Designing a nanobody against a bacterial four-helix bundle protein

The target is a four-helix bundle protein from bacteria, and the chain used here may be one domain of it.

Target sequence: MSERINSYRDLKVYKKSFDFQQEIYIITKEFPLEERYSLTDQIRRSSRSIGSNIAEAWQKRLYIAHFISKLTDSDGELAETQHWIDTAYACKYISDEKKSKLFIDSEEIGRMLGGMINKPEKFCKENN

Starting nanobody (VHH): EVQLVESGGGLVQAGGSLRLSCVASGITVSKVSMAWYRQPPGNERDWVATIKRRIIAYADSVKGRFTVSRDNAKNTLYLQMNSLEPEDTATYYCWDDDNEIWGQGTLVTVSS

A model of the two together, with the target as the first chain:
């Protein structure tokens, strides 16, 4: 029997990451077709990886070292996504306003990841 | 084949210091997620610290007293343990999280 509240889906950082990657999906639908297998592909891959690494970290949290390792991977994907956002801005595919909103959202995700990495025992020592 | 060999354990008085070493072969310690765990007598293994690239995290019980570092030239992971307490008595293990490999462990005994 599965436990009642053990889903990674309930994590605030996961929810924020999912919304963020969906916003990236919507924005990139307007990118030029020549980017389909380059910038568009890369930013979608990296932004989607943020949440997938969080989900894996949660499922493997019995081992705190593994939990931290996967959250570190998620933080790396977040940084890569920020790089691609800067790239899209430099290519004039997104406005100043859109870039600013994406960075505000991404920085909040980064702060949440950092908090979990810095205090992992709060998330891993409790069996639910 | 990955091998991890811990050393540096021994008997030390409370308040003292000790440095543990973990010499690795078959991996490059700077390129994988490495950790220290400890197993107190009669208890389960407890996480102590993790290092991956430039990120280092510590268990609350050792923060401020223990420091993880690497020597890439010697492919060695270190655990500097200061202000040791009797509760730190345990067998200390090096762990390669990427390959899921344990070392053989080194015993640390802290006397009051």
């Amino acid at each position: 029997m599965s436990e009642r509240i053990n889903s990674y889906r309930d994590l605030k950082v996961y929810k924020k990451s999912f919304d963020f990657q969906q916003e990236i999906y919507i924005i990139t639908k307007e990118f030029p077709l020549e980017e389909r297998y380059s910038l568009t592909d890369q930013i979608r891959r990296s932004s989607r990886s943020i949440g997938s690494n969080i989900a894996e970290a949660w499922q493997k949290r019995l081992y705190i070292a593994h939990f931290i390792s996967k959250l570190t991977d998620s933080d790396g994907e977040l940084a890569e996504t920020q790089h691609w956002i800067d790239t899209a801005y430099a290519c004039k595919y997104i406005s100043d306003e859109k870039k600013s909103k994406l960075f505000i959202d991404s920085e909040e995700i980064g702060r949440m990841l950092g908090g979990m990495i810095n205090k992992p025992e709060k998330f891993c020592k409790e069996n639910n | 084949e990955v091998q991890l060999v811990e050393s540096g354990g021994g008997l030390v008085q409370a308040g003292g210091s000790l440095r543990l070493s973990c010499v690795a072969s078959g991996i490059t310690v700077s390129k994988v997620s490495m950790a220290w765990y400890r197993q107190p007598p009669g208890n389960e293994r407890d996480w102590v610290a993790t290092i991956k690239r430039r990120i280092i995290a510590y268990a609350d019980s050792v923060k401020g007293r223990f420091t993880v570092s690497r020597d890439n030239a010697k492919n060695t992971l270190y655990l500097q343990m200061n202000s040791l307490e009797p509760e730190d008595t345990a067998t200390y293990y090096c762990w390669d999280d990427d390959n899921e490999i344990w070392g053989q462990g080194t015993l640390v005994t802290v006397s009051s």

The site is mostly helical and joins two stretches of the target, one from Y63 to D75 and the other from I117 to E121. It offers nonpolar side chains such as I64, A65 and I68 alongside polar and acidic ones such as H66, S69 and D73. The starting nanobody meets it with CDR2, CDR3 and several framework residues, including Y37 and W47.

All structures and binding outcomes here are computed, and only experiments could confirm them. Each trial makes one mutation in the best design so far and is judged against that design.

1. T to A at position 50, in CDR2, is predicted to weaken binding. The binder's T50 rests against target I68, and with alanine the nanobody can no longer be placed reliably on the target. Alanine may be too short to cover this nonpolar spot. Threonine stays.

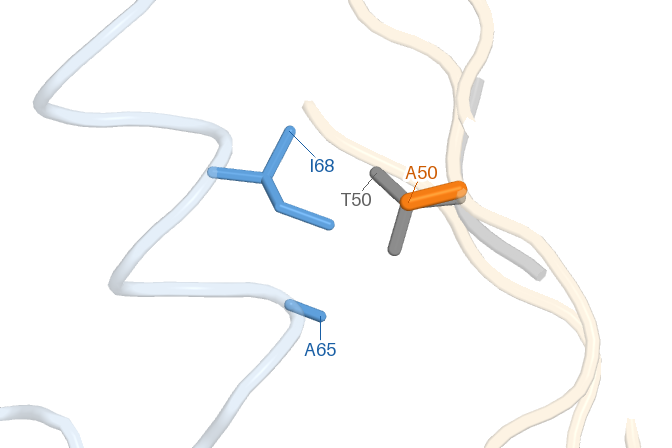
T to A at position 50, with the old side chain in gray, the new one in orange, and target A65 and I68 in blue. The close-ups each come from a single predicted structure, whose polar contacts are dashed; the description keeps to bonds found in a majority of the models.

2. With K to R at position 52, also in CDR2, the design is predicted to bind worse. Lysine lies against target S69 and T72, hydrogen-bonds to the backbone and side chain of S69, and forms a salt bridge with D73. Arginine keeps the charge but leaves the complex uncertain, which suggests that shape matters too. Lysine is retained.

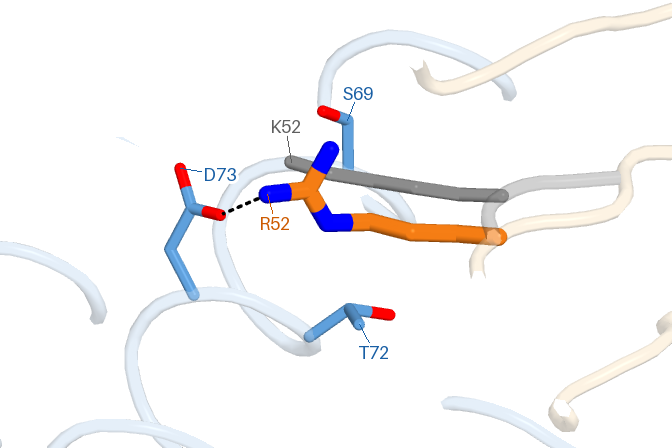
K to R at position 52, with target S69, T72 and D73.

3. D to E at position 97, in CDR3, is predicted to weaken binding. Aspartate sits against target A65 and H66 and hydrogen-bonds to H66. Glutamate gives no dependable binding arrangement, perhaps because its extra methylene makes it too long for the space. The mutation is dropped.

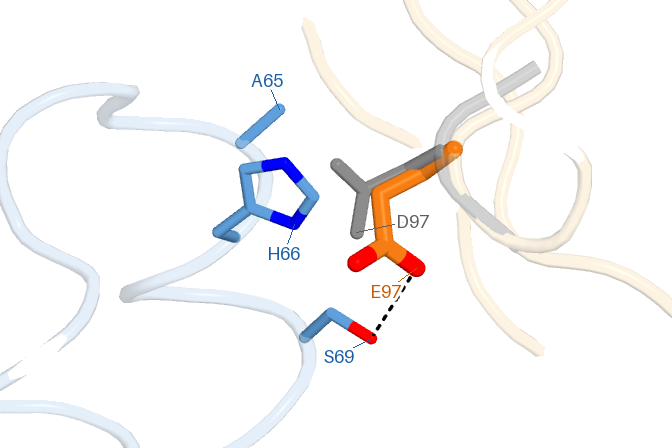
D to E at position 97, with target A65, H66 and S69.

4. K to H at position 52 gives a design that is predicted to bind worse. Its placement on the target is unclear. Histidine is shorter and mostly uncharged, so it probably cannot reproduce lysine's bonds to target S69 and D73. K52 stays.

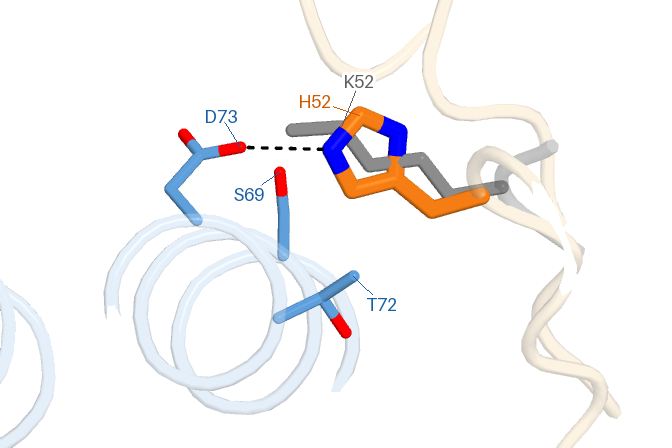
K to H at position 52, beside target S69, T72 and D73.

5. D to V at position 97 is predicted to strengthen binding. Valine still lies against target A65 and H66, and it hydrogen-bonds to H66 through its own backbone. Other contacts appear too: binder Y37 meets target Y63, while binder T50 and W95 both meet target A65. A compact, uncharged side chain may let the two surfaces settle closer together. V97 is carried forward.

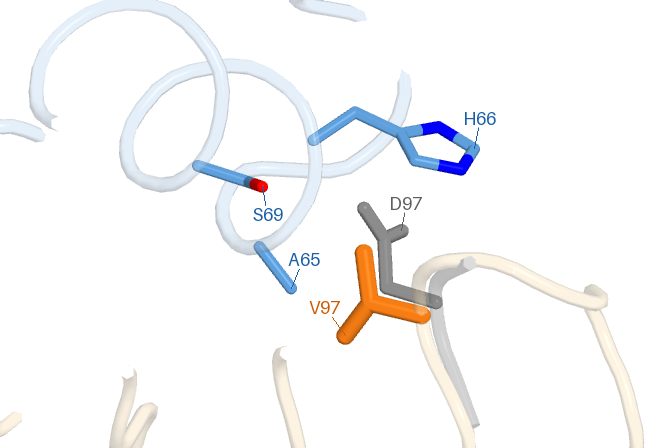
D to V at position 97, beside target A65, H66 and S69.

6. After E to H at position 100, in CDR3, the nanobody is predicted to bind worse. In the best design so far, glutamate both touches target H66 and hydrogen-bonds to it. Histidine keeps the contact but loses the bond, which is the likely cost. E100 remains.

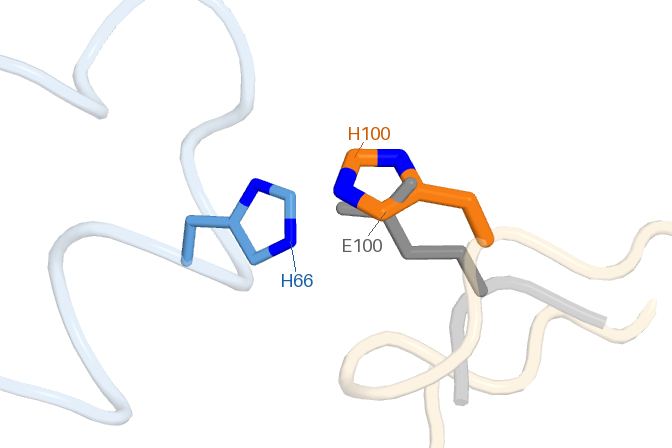
E to H at position 100, with target H66.

7. D to L at position 98, in CDR3, is predicted to weaken binding sharply. Aspartate only grazes target S69, yet the leucine variant has no well-defined place on the target. So faint a contact does not explain so large a loss, though aspartate might help shape the loop. Leucine is discarded.

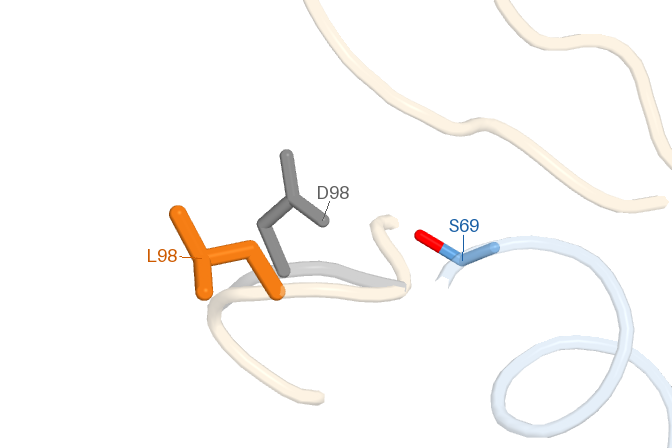
D to L at position 98, with target S69.

8. With S to P at position 33, in CDR1, the design is predicted to bind better. Serine merely brushes target A65 and S69, whereas proline rests fully against S69. Its ring may fill a small gap, and by restricting the backbone it may also steady the loop. P33 joins V97 in the best design so far.

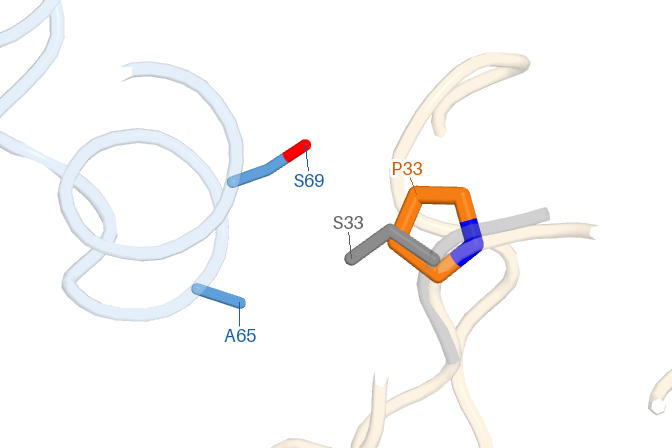
S to P at position 33, with target A65 and S69.

9. A to G at position 57, in CDR2, is predicted to weaken binding. Alanine makes glancing contact with target I68 and I117, and glycine makes none that persists. The lost methyl group or the added backbone freedom could be responsible. Alanine is kept.

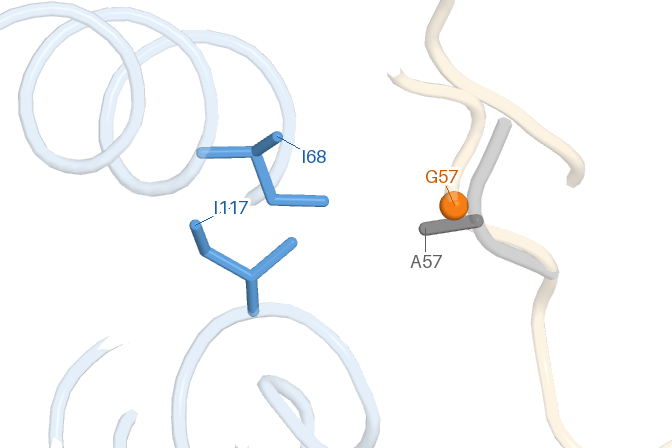
A to G at position 57, with target I68 and I117.

10. E to L at position 100 yields a nanobody predicted to bind worse. Leucine's side chain cannot make glutamate's hydrogen bond to target H66, and it hardly reaches that residue. Both replacements tried here lose this bond, which suggests that H66 favors an acidic partner at this position. E100 stays.

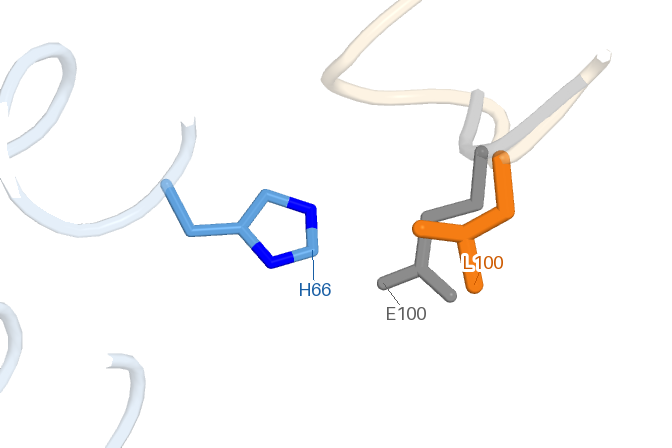
E to L at position 100, beside target H66.

11. With W to V at position 95, in CDR3, the design is predicted to bind far worse. Tryptophan's broad ring covers target Y63, A65 and H66, while valine holds no lasting contact with the target. Binder A57 gains contact with target I68, but that appears to be little compensation for the lost surface. W95 is retained.

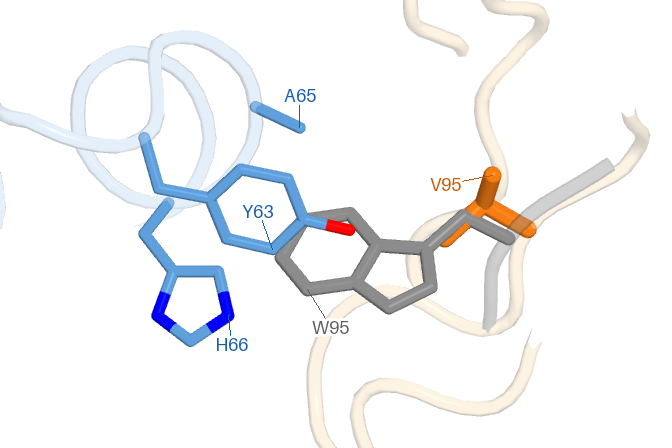
W to V at position 95, with target Y63, A65 and H66.

12. I to L at position 55, in CDR2, leaves predicted binding about the same. Isoleucine skims target T72 and I117, while leucine sits more firmly on I117 alone. The two side chains match in size and are both nonpolar, so this looks like an even trade. The best design so far keeps I55.

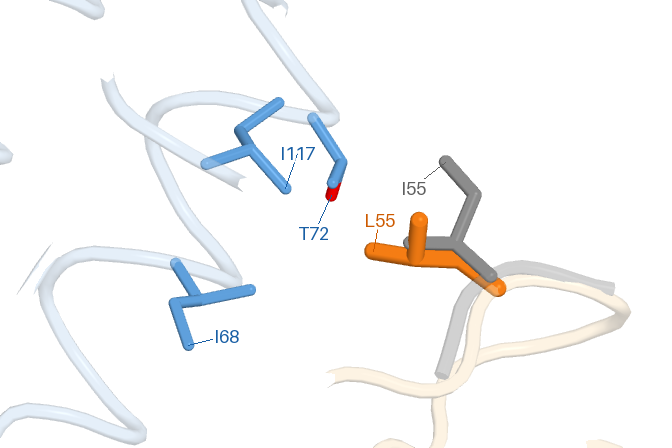
I to L at position 55, with target I68, T72 and I117.

13. D to V at position 98 is predicted to weaken binding. Aspartate's light touch on target S69 disappears, and valine finds no steady partner. Both nonpolar replacements have fared poorly, which hints at a need for polarity or a particular loop shape, although the contacts do not settle the question. D98 remains.

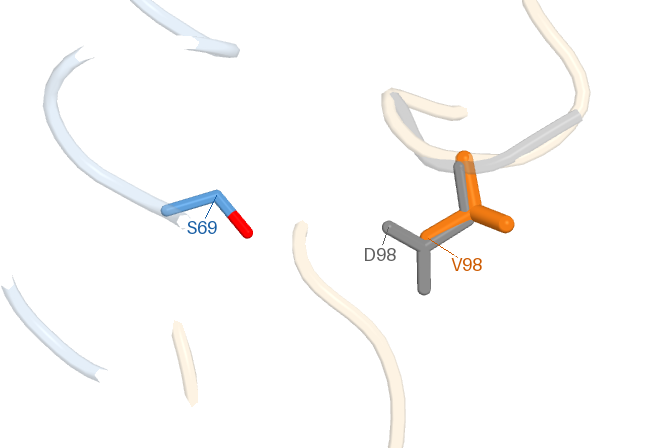
D to V at position 98, beside target S69.

14. After A to N at position 59, in CDR2, the design is predicted to bind worse. Either residue only just reaches target E121. The difference appears next door, where the backbone of binder D60 loses its hydrogen bond to E121, possibly because the larger asparagine shifts the chain. The mutation is not kept.

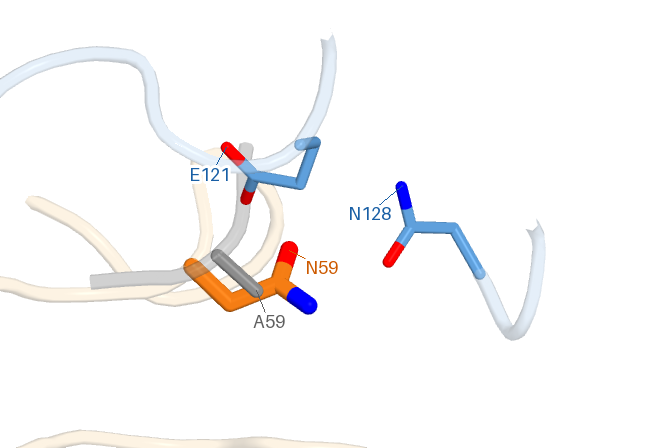
A to N at position 59, with target E121 and N128.

15. V to F at position 97 is predicted to weaken binding greatly. Valine fits against target A65 and H66, with a backbone hydrogen bond to H66, but phenylalanine yields no trustworthy model of the complex. Together with the glutamate result, this suggests a space with little room for long or bulky side chains. V97 stays.

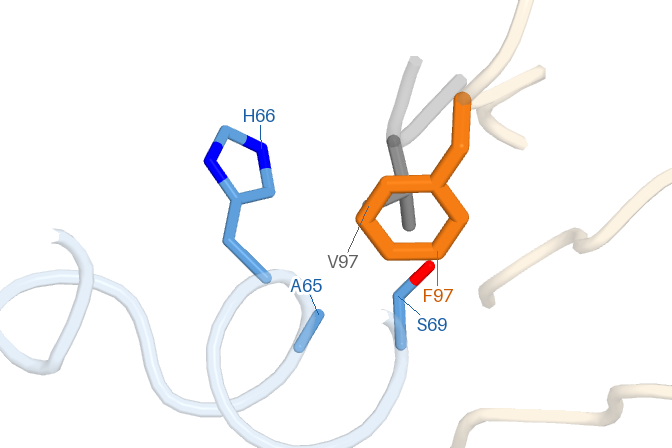
V to F at position 97, with target A65, H66 and S69.

16. T to Y at position 50 gives a design predicted to bind worse. Tyrosine keeps threonine's contacts with target A65 and I68 and also reaches S69. However, binder P33 loses contact with target S69, and binder K52 loses its hydrogen bonds to that residue's backbone and side chain. The ring seems to gain its contact by displacing useful neighbors. T50 is kept.

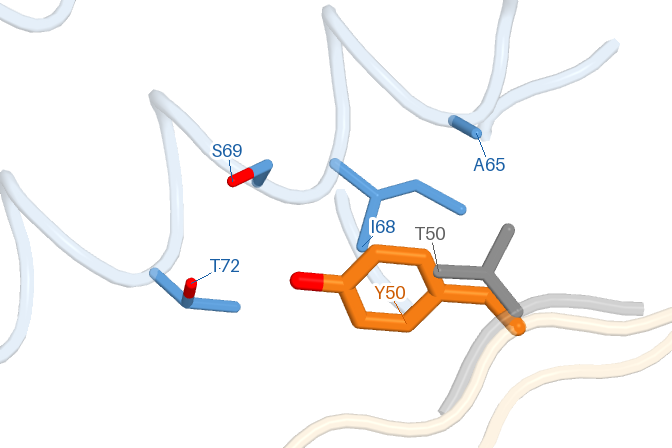
T to Y at position 50, with target A65, I68, S69 and T72.

17. With P to R at position 33, the nanobody is predicted to bind much worse. Proline lies against target S69, whereas the arginine variant cannot be positioned with any certainty. A long, charged, flexible side chain may crowd this spot, and proline's restraint on the loop is gone. P33 remains.

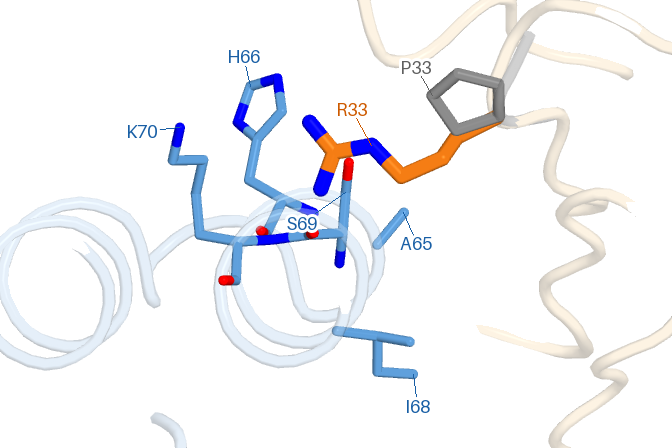
P to R at position 33, with the variant laid onto the earlier design's pose, beside target A65, H66, I68, S69 and K70.

18. T to I at position 50 makes little difference to predicted binding. Isoleucine, branched like threonine, still touches target A65 and I68. Binder K52 gains a hydrogen bond to target T72 while binder P33 loses contact with target S69, and these changes may cancel. Threonine stays.

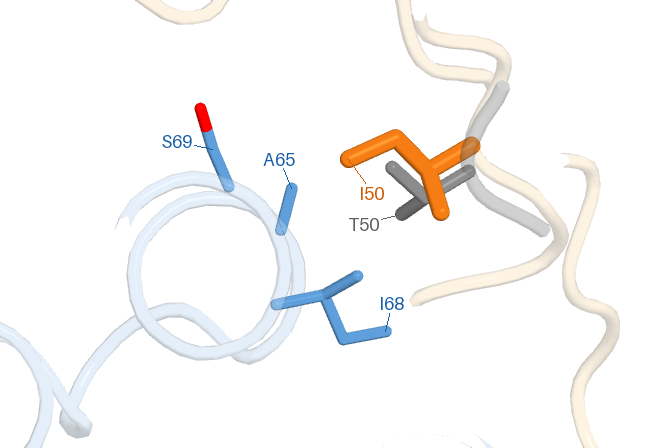
T to I at position 50, with target A65, I68 and S69.

19. I to Y at position 55 is predicted to strengthen binding. Where isoleucine only brushes target T72 and I117, tyrosine lies against both and extends to target D75, with which it forms a hydrogen bond. Binder K52 also gains a hydrogen bond to target T72. Since leucine changes little here, the benefit plausibly comes from tyrosine's longer reach and polar tip. Y55 is carried forward.

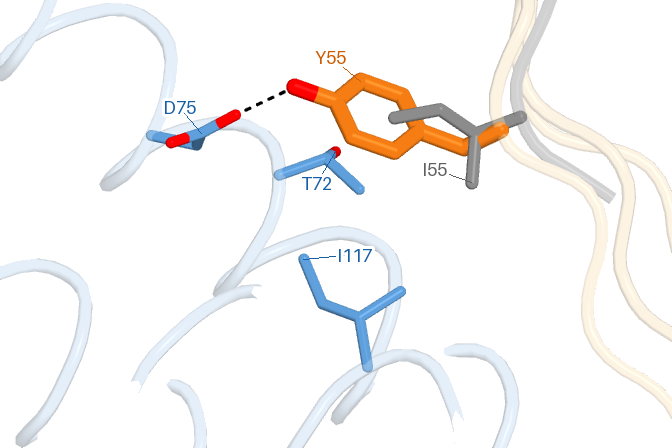
I to Y at position 55, with target T72, D75 and I117.

The best design overall carries three mutations: S to P at position 33, I to Y at position 55 and D to V at position 97. It is predicted to bind far better than the starting nanobody, and its interface is modelled with confidence.

Final sequence: EVQLVESGGGLVQAGGSLRLSCVASGITVSKVPMAWYRQPPGNERDWVATIKRRYIAYADSVKGRFTVSRDNAKNTLYLQMNSLEPEDTATYYCWDVDNEIWGQGTLVTVSS

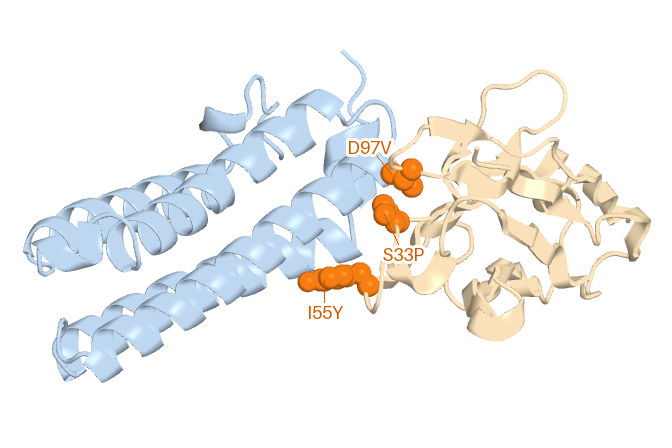
The whole final complex, with the target in pale blue, the binder in pale orange and the side chains that differ from the start as orange spheres.

What does this target want from a binder? Around target Y63, A65 and H66, the predictions favor a broad aromatic side chain at binder position 95, a compact nonpolar one at 97, and a glutamate at 100 to hydrogen-bond with H66. Over target A65 and I68, they favor a modest, branched residue at binder position 50, either threonine or isoleucine. Farther along the helix, they favor binder P33 against target S69, binder K52 bonding to target S69, T72 and D73, and binder Y55 spanning target T72, D75 and I117.

The framework also carries part of the modelled interface, though no trial mutates it. Binder Y37 meets target Y63 to A65, and binder W47 covers target I64, I68, P120 and E121. Binder D60 and K63 hydrogen-bond to target E121 and N118, respectively.

In the binder, the predictions argue against long or bulky side chains at positions 33, 50 and 97, and against trimming those at 50, 57 and 95. They also disfavor arginine or histidine at 52, asparagine at 59, nonpolar replacements for D98, and giving up the hydrogen bond at 100.